# Designing a nanobody against a phycobilisome protein

Our target is a phycobilisome protein from Cyanobacteriota: MLSQLANLSVEADGRYAAQSELQFLKDYFQSLNLRLSAYQKIQAAEKEIIRDVETKILSASPDLLRRGSQDLTSKWRLDTVRVLRHSAAALLIDDRNRLRDRLLLWFQTILGSFQAKKTSELTFQIMQDAIKQYLTAEEASLFIPILEMNRSIFSK

Our starting nanobody, numbered sequentially along its chain, is: QVQLQESGGGLVQAGGSLRLSCTTSGRTSSILLMSWFRQAPGEEREFVGAILTKVGLTDYADSVKGRFTISRDNAKNTFYLQMNSLKTEDTAVYYCAALASVSDSTDDLYLYWGQGTQVTVSS

The two are predicted to dock like this:
């Protein structure tokens, strides 16, 4: 929504926007209640979602949250909470482009190694299933594509 | 941070009019979207209408379209909900909600809520 609005303000400078150019705003307003409902549930279940994902990562490979003898679990929790919160904001504003652009910049500061990328990819793969316990099917259908974009970006 | 306070609620007869105010403070220039919601007892919160602050574009729920109008006064940092031709089914607690950035140093967005104001429409 915000990225599309910024692009429209440039392209429509000095003229009125056509009704077809404003359709994305109508679509956004029609979904705002659903997006708000999903956002509040994700916020309320944040700790549970993180715990569920951590448990499954450790079941897959305990080494994913370690670097040699160094335990990275606390750093992983902080980073994962940050990405979850940005993803929930992107759900609310319906703006995957804004998330991608911010996530790319943040990506370089967070993922310094192949193992960190692998752990982050698995985190957002697992999270797609974990959120289904806390959201309706309709709410999850809005959030899963955002989490899949995170997984895909972190896999590269 | 953004703070929101609704006012102007009260008792009104069906067919009457009422204007609600949402007074904003704090990081008010960072508000990207202002919206009104309502909630009747035992029901889920229902979208009423919204304004995109940068372009002034508005939209409304079908149930209120043509009767309710959102406007603003930037000098007073206040948004209004003008409610005309009120019906008994418009009885609810009305909330304003603002989507705004958390700080100048981040683009993190947060949805801030007011405390609500009661509107009661009697027949």
């Amino acid at each position: 929504m915000l990225s599309q609005l910024a692009n429209l303000s440039v392209e429509a400078d000095g003229r009125y926007a056509a009704q077809s150019e404003l359709q994305f705003l109508k679509d956004y307003f029609q979904s705002l209640n659903l997006r708000l409902s999903a956002y509040q549930k994700i916020q309320a279940a944040e700790k549970e979602i993180i715990r569920d994902v951590e448990t499954k990562i450790l079941s897959a490979s305990p080494d994913l949250l370690r670097r040699g003898s160094q335990d990275l679990t606390s750093k992983w929790r902080l980073d994962t909470v940050r990405v979850l919160r940005h993803s929930a904001a992107a759900l609310l504003i319906d703006d995957r482009n804004r998330l991608r652009d911010r996530l790319l910049l943040w990506f370089q500061t967070i993922l310094g190694s192949f193992q960190a990328k692998k752990t982050s990819e698995l985190t957002f793969q697992i999270m797609q299933d974990a959120i289904k316990q806390y959201l309706t099917a309709e709410e999850a259908s809005l959030f899963i594509p955002i989490l899949e974009m995170n997984r895909s970006i972190f896999s590269k | 941070q953004v703070q929101l306070q609704e006012s102007g609620g009260g008792l009104v007869q069906a067919g009457g009019s009422l204007r609600l105010s949402c007074t904003t403070s704090g990081r008010t220039s960072s508000i990207l979207l202002m919206s009104w919601f309502r909630q009747a007892p035992g029901e889920e919160r229902e979208f009423v209408g919204a304004i995109l602050t940068k372009v002034g574009l508005t939209d409304y729920a079908d149930s209120v379209k043509g009767r309710f109008t959102i406007s603003r006064d930037n000098a007073k940092n206040t948004f209004y909900l003008q409610m005309n031709s009120l019906k008994t089914e418009d009885t609810a607690v009305y909330y304003c909600a603002a989507l705004a950035s958390v700080s100048d140093s981040t683009d993190d967005l947060y949805l801030y809520w007011g405390q609500g104001t009661q509107v009661t429409v009697s027949s």

All the structures and outcomes here are computed predictions about the binding interface, not measurements.

## The CDR3 and CDR1 contacts

We begin in the binder's CDR3 with Asp107Gly. The aspartate forms a salt bridge with target Arg102 and a backbone hydrogen bond with target Arg98. The replacement is predicted to be harmful. The variant has no reliable placement on the target, plausibly because glycine gives up the charge pairing and loosens the loop.

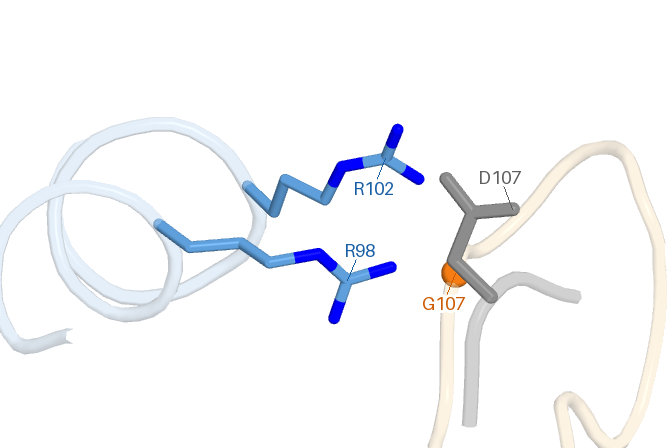
Asp107Gly, with the old side chain in gray, the new residue in orange, and target Arg98 and Arg102 in blue. Dashes in these pictures mark polar contacts in a single prediction; a bond that most other predictions lack is treated as absent in the text.

Still working from the starting design, we take Leu33Val in CDR1, where the leucine only grazes target Tyr28 and Leu32. This step is predicted to be very harmful, and no dependable complex emerges. Such light contacts don't explain so large an effect; perhaps the leucine helps shape its own loop.

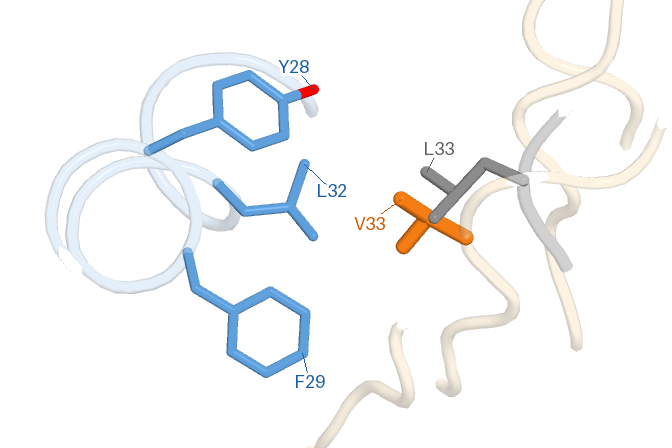
Leu33Val beside target Tyr28, Phe29 and Leu32.

Next door in the binder comes Leu32Ile, at a residue resting against target Leu2. It is predicted to be very helpful, and this variant becomes the current lead. The isoleucine meets the same Leu2, so no new partner accounts for the gain. Its different branching may simply fit this nonpolar spot better.

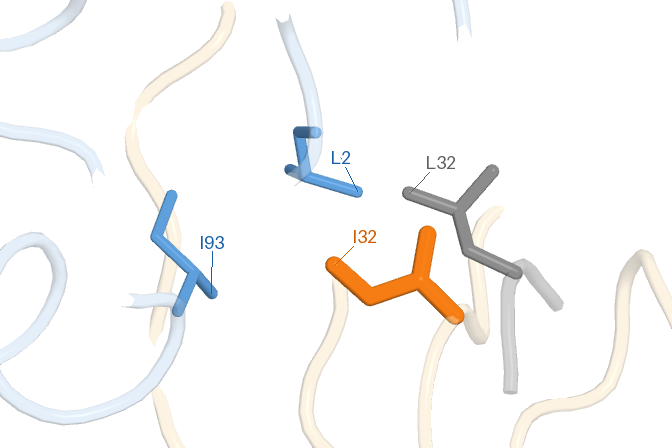
Leu32Ile with target Leu2 and Ile93.

## The CDR3 stretch and the CDR2 patch

Carrying Ile32 forward, we try Tyr110Glu in CDR3. The tyrosine lies against target Gln43 and Arg85 and hydrogen-bonds to that glutamine. The replacement is predicted to be strongly harmful. Glutamate merely brushes target Tyr39, and binder Leu111 loses its backbone hydrogen bond to that residue, suggesting that the ring helps seat its neighbour too.

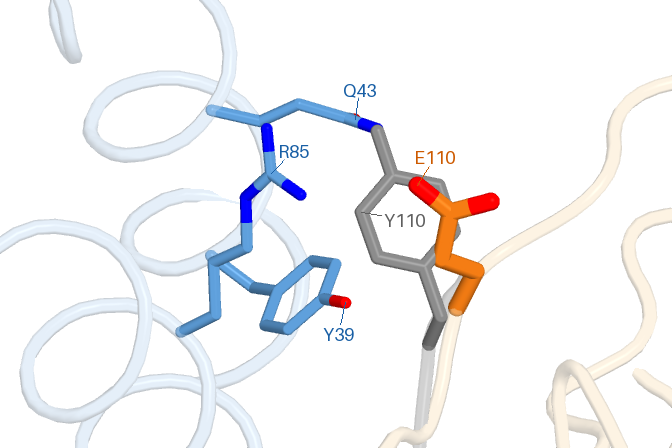
Tyr110Glu among target Tyr39, Gln43 and Arg85.

What about that neighbour? Leu111Asn changes a residue that leans on target Tyr39 and makes backbone hydrogen bonds to target Tyr39 and Gln43. It is predicted to be very harmful, leaving the binding arrangement uncertain. Asparagine could in principle keep the backbone bonds, so the nonpolar side chain probably matters.

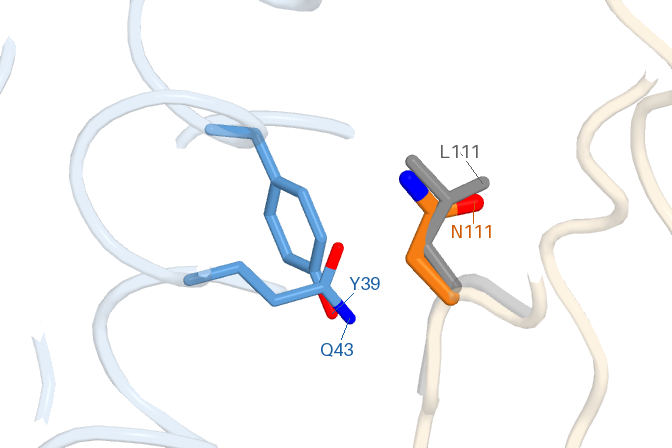
Leu111Asn, with the variant laid onto the earlier design's pose, near target Tyr39 and Gln43.

Over in CDR2, Leu57Ile alters a leucine that touches target Leu25 and Phe29. We get a step predicted to be harmful. The isoleucine contacts target Leu22 instead, and binder Leu52 loses touch with target Phe29. Moving a branch seems enough to disturb this hydrophobic cluster.

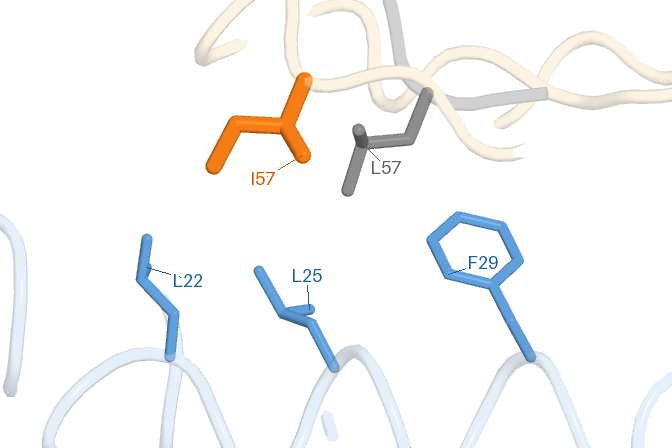
Leu57Ile with target Leu22, Leu25 and Phe29.

Back in CDR3, Leu109Glu replaces a side chain nestled against target Ile93 and Arg98. This is predicted to be severely harmful, with no trustworthy docking. You might expect glutamate to pair with the arginine, but the cost of burying a charge beside isoleucine likely dominates.

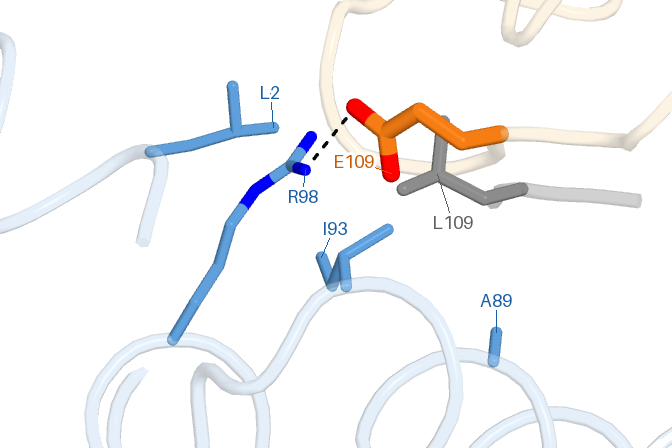
Leu109Glu amid target Leu2, Ala89, Ile93 and Arg98.

Now consider Leu111Val, again at the leucine that rests on target Tyr39 and bonds through the backbone to it and to Gln43. Valine is predicted to be very harmful, and the complex cannot be modelled with confidence. Being nonpolar is apparently insufficient here: a short side chain that branches early may not reach the target.

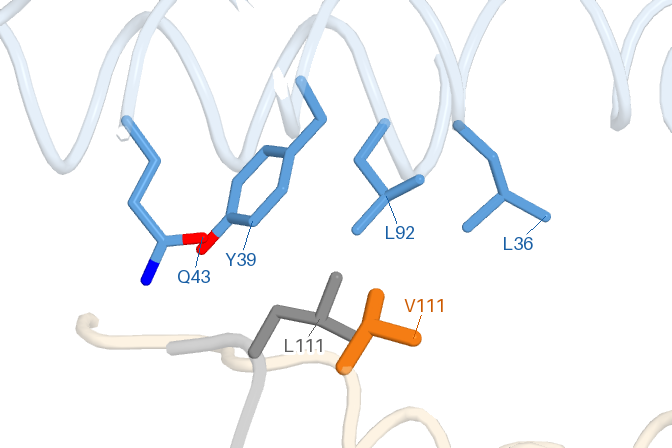
Leu111Val with target Leu36, Tyr39, Gln43 and Leu92.

Asp108Ile changes the CDR3 aspartate that touches and hydrogen-bonds to target His86. The step is predicted to be highly harmful. No clear binding mode appears, probably because isoleucine offers the histidine no side-chain hydrogen bond and puts hydrocarbon in a polar setting.

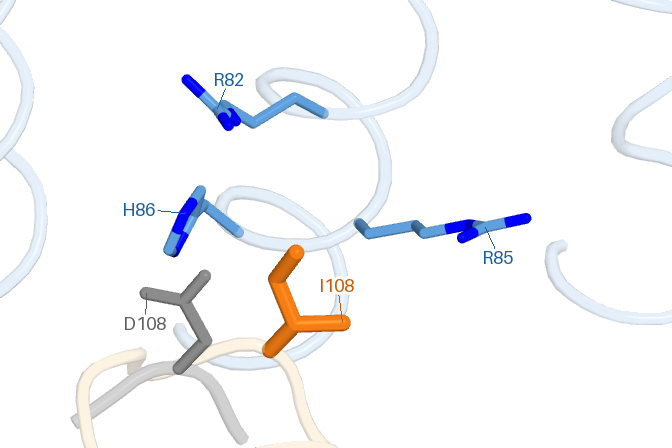
Asp108Ile near target Arg82, Arg85 and His86.

With Leu57Asp we revisit the CDR2 leucine lying against target Leu25 and Phe29. Aspartate is predicted to be very harmful, and the binder's placement becomes unreliable. A short, charged group would have to shed water to enter this oily patch, presumably getting little in return.

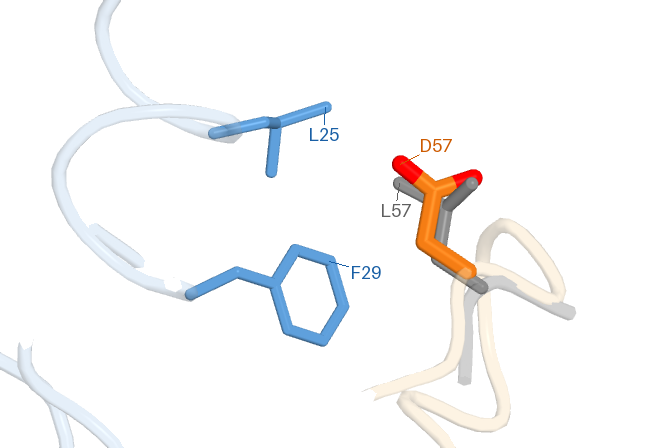
Leu57Asp beside target Leu25 and Phe29.

## Beside the target's arginines

Asp107Lys reverses the charge of the binder residue that has a salt bridge to target Arg102 and a backbone hydrogen bond to target Arg98. It is predicted to be harmful.

The lysine makes backbone hydrogen bonds to both arginines. Binder Thr106 gains a backbone bond to target Arg102, and binder Asp108 gains salt bridges to target Arg82 and Arg102, while binder Tyr110 no longer rests against target Gln43. The new bonds apparently fail to repay the loss of the original salt bridge and the tyrosine's fit.

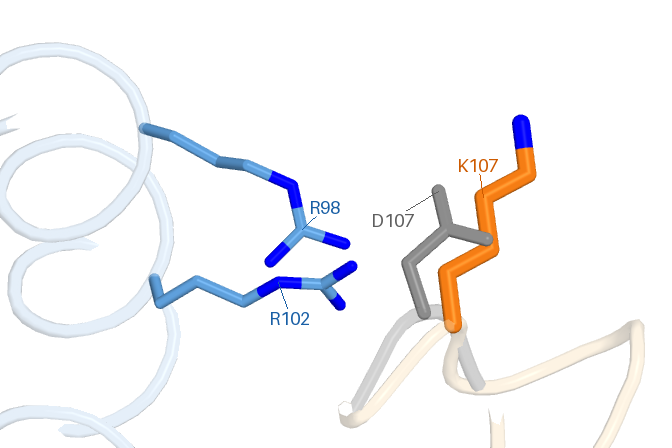
Asp107Lys with target Arg98 and Arg102.

Asp107Asn gives that same aspartate, the partner of target Arg98 and Arg102, a neutral stand-in of similar shape. This one is predicted to be very harmful. Only the backbone bond to Arg98 survives. Losing the negative charge fits all three replacements here, though it doesn't explain why asparagine fares worst.

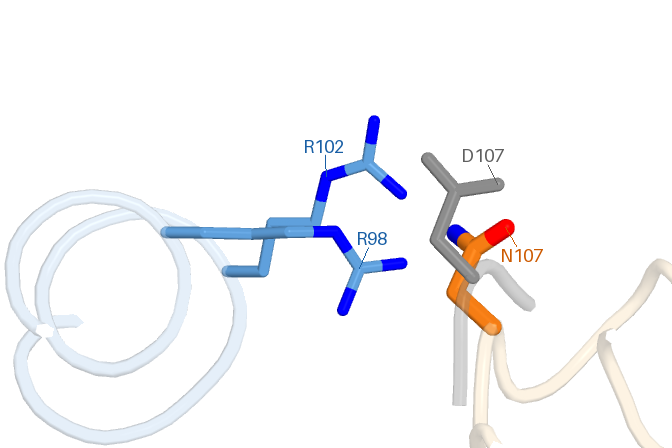
Asp107Asn with target Arg98 and Arg102.

## Hydrophobic contacts of CDR1 and CDR3

Leu33Phe enlarges a CDR1 residue that, in the current lead, sits against target Leu32. The replacement is predicted to be harmful. The ring reaches target Met1, Tyr28 and Leu32, while binder Ala50 picks up target Phe29 and binder Leu52 picks up target Leu5.

But look at CDR3. Binder Leu99 leaves target Leu92, binder Leu109 leaves target Arg98, and binder Tyr110 loses its hydrogen bond to target Gln43. The extra bulk may tilt the nanobody at CDR3's expense.

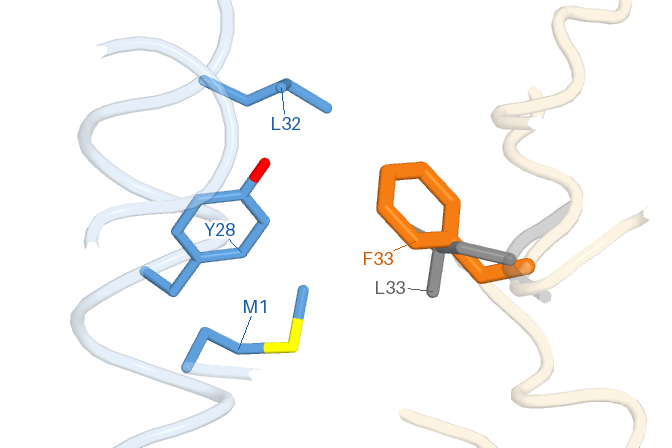
Leu33Phe, with the old binder laid onto the new pose, near target Met1, Tyr28 and Leu32.

Ile32Asn puts an amide where the binder's isoleucine meets target Leu2. It is predicted to be strongly harmful, and the model finds no convincing complex. Since leucine and isoleucine both make this contact, the position likely needs a hydrophobic side chain.

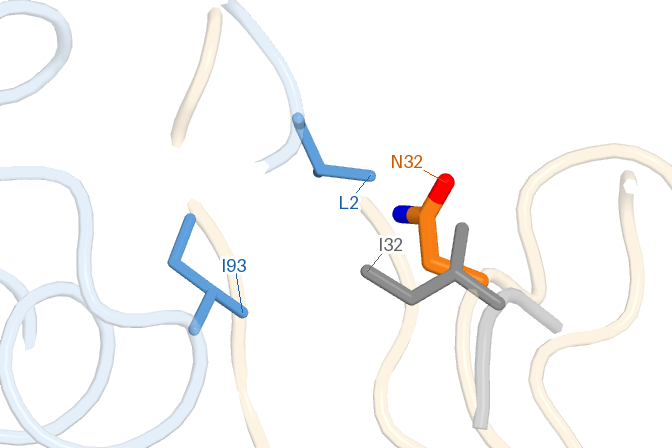
Ile32Asn with target Leu2 and Ile93.

Then we have Leu111Met, at the CDR3 leucine that touches target Tyr39 and has backbone bonds to Tyr39 and Gln43. Methionine is predicted to be very helpful, and it joins Ile32 in the current lead. It preserves those contacts, and binder Leu33 now reaches target Leu92. A long, flexible, nonpolar chain may let the surfaces settle together in a way that leucine, valine and asparagine cannot.

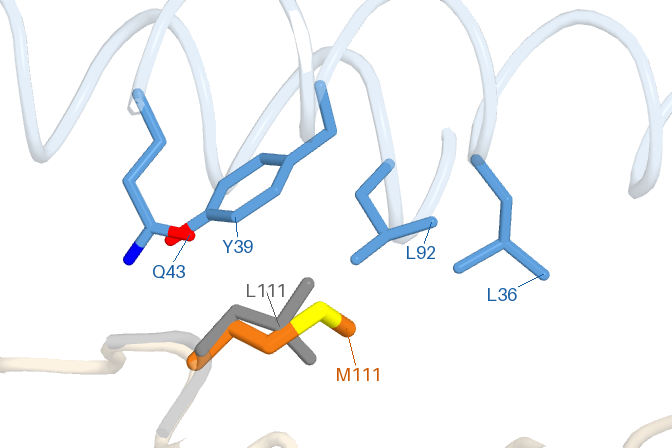
Leu111Met with target Leu36, Tyr39, Gln43 and Leu92.

## Along the target helix from Leu36 to Gln43

On this background, Ser35Arg changes a small CDR1 residue that makes only glancing contact with target Leu36. The step is predicted to be very harmful. The variant cannot be placed reliably, perhaps because there is no room for a large, charged side chain.

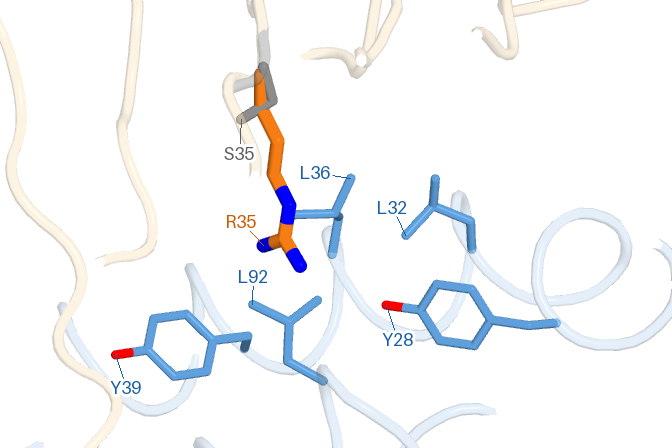
Ser35Arg, with the variant laid onto the earlier design's pose, among target Tyr28, Leu32, Leu36, Tyr39 and Leu92.

Tyr110Glu returns, now beside binder Met111. The tyrosine still lies against target Gln43 and Arg85 and hydrogen-bonds to the former. Once again, the replacement is predicted to be very harmful. This time no credible arrangement emerges, so methionine appears unable to make up for the missing ring.

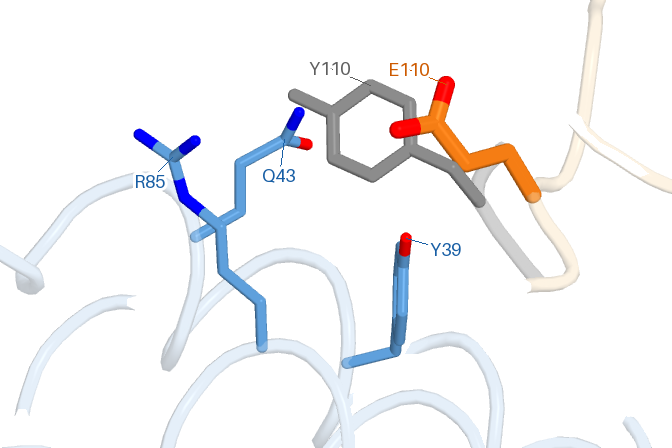
Tyr110Glu with target Tyr39, Gln43 and Arg85.

And the opposite charge? Tyr110Lys replaces the same ring against target Gln43 and Arg85. It too is predicted to be severely harmful, with the complex left uncertain. As both charges fare badly, tyrosine's broad surface and hydrogen bonding are probably what count.

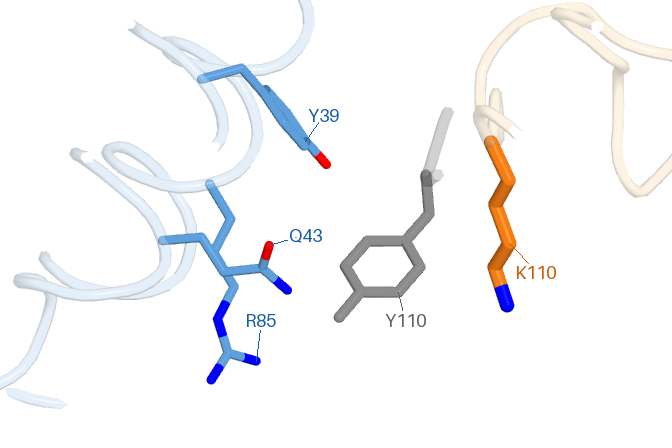
Tyr110Lys with target Tyr39, Gln43 and Arg85.

## The whole interface

The best design overall carries Leu32Ile and Leu111Met. It is predicted to be a large improvement on the start, and its interface is modelled with confidence.

Here is its sequence: QVQLQESGGGLVQAGGSLRLSCTTSGRTSSIILMSWFRQAPGEEREFVGAILTKVGLTDYADSVKGRFTISRDNAKNTFYLQMNSLKTEDTAVYYCAALASVSDSTDDLYMYWGQGTQVTVSS

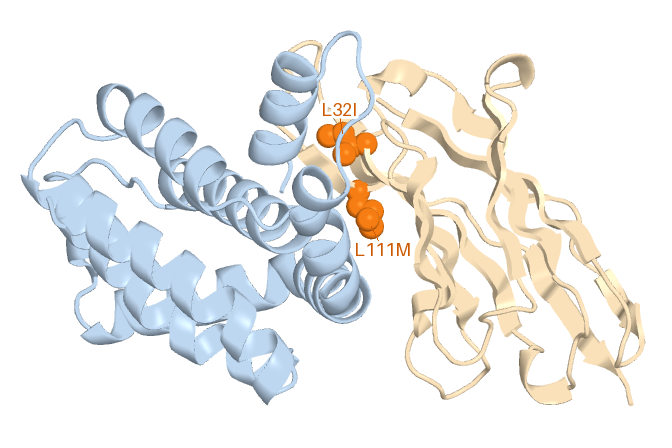
The whole final complex, with the target in pale blue, the binder in pale orange, and the Leu32Ile and Leu111Met side chains as orange spheres.

So what does this target want? The predictions favor closely fitted hydrophobic side chains: isoleucine at binder position 32 against target Leu2, and methionine at 111 against target Tyr39. They favor keeping leucine at binder position 33 by target Leu92, at 57 by target Leu25 and Phe29, and at 109 by target Ile93 and Arg98. Binder Phe37, Phe47, Leu52, Leu99 and Trp113 add contacts, as does a salt bridge from binder Glu44 to target Lys41, but none of these is varied here.

For polar contacts, the predictions favor an acidic Asp107 facing target Arg102, Asp108 bonding to target His86, and an aromatic Tyr110 against target Gln43 and Arg85.

They disfavor polar or charged groups at the hydrophobic positions, extra bulk at binder positions 33 and 35, and shortening to valine at 33 or 111. Above all, they favor judging shape site by site: the same change from leucine to isoleucine is predicted to be very helpful at binder position 32 and harmful at 57.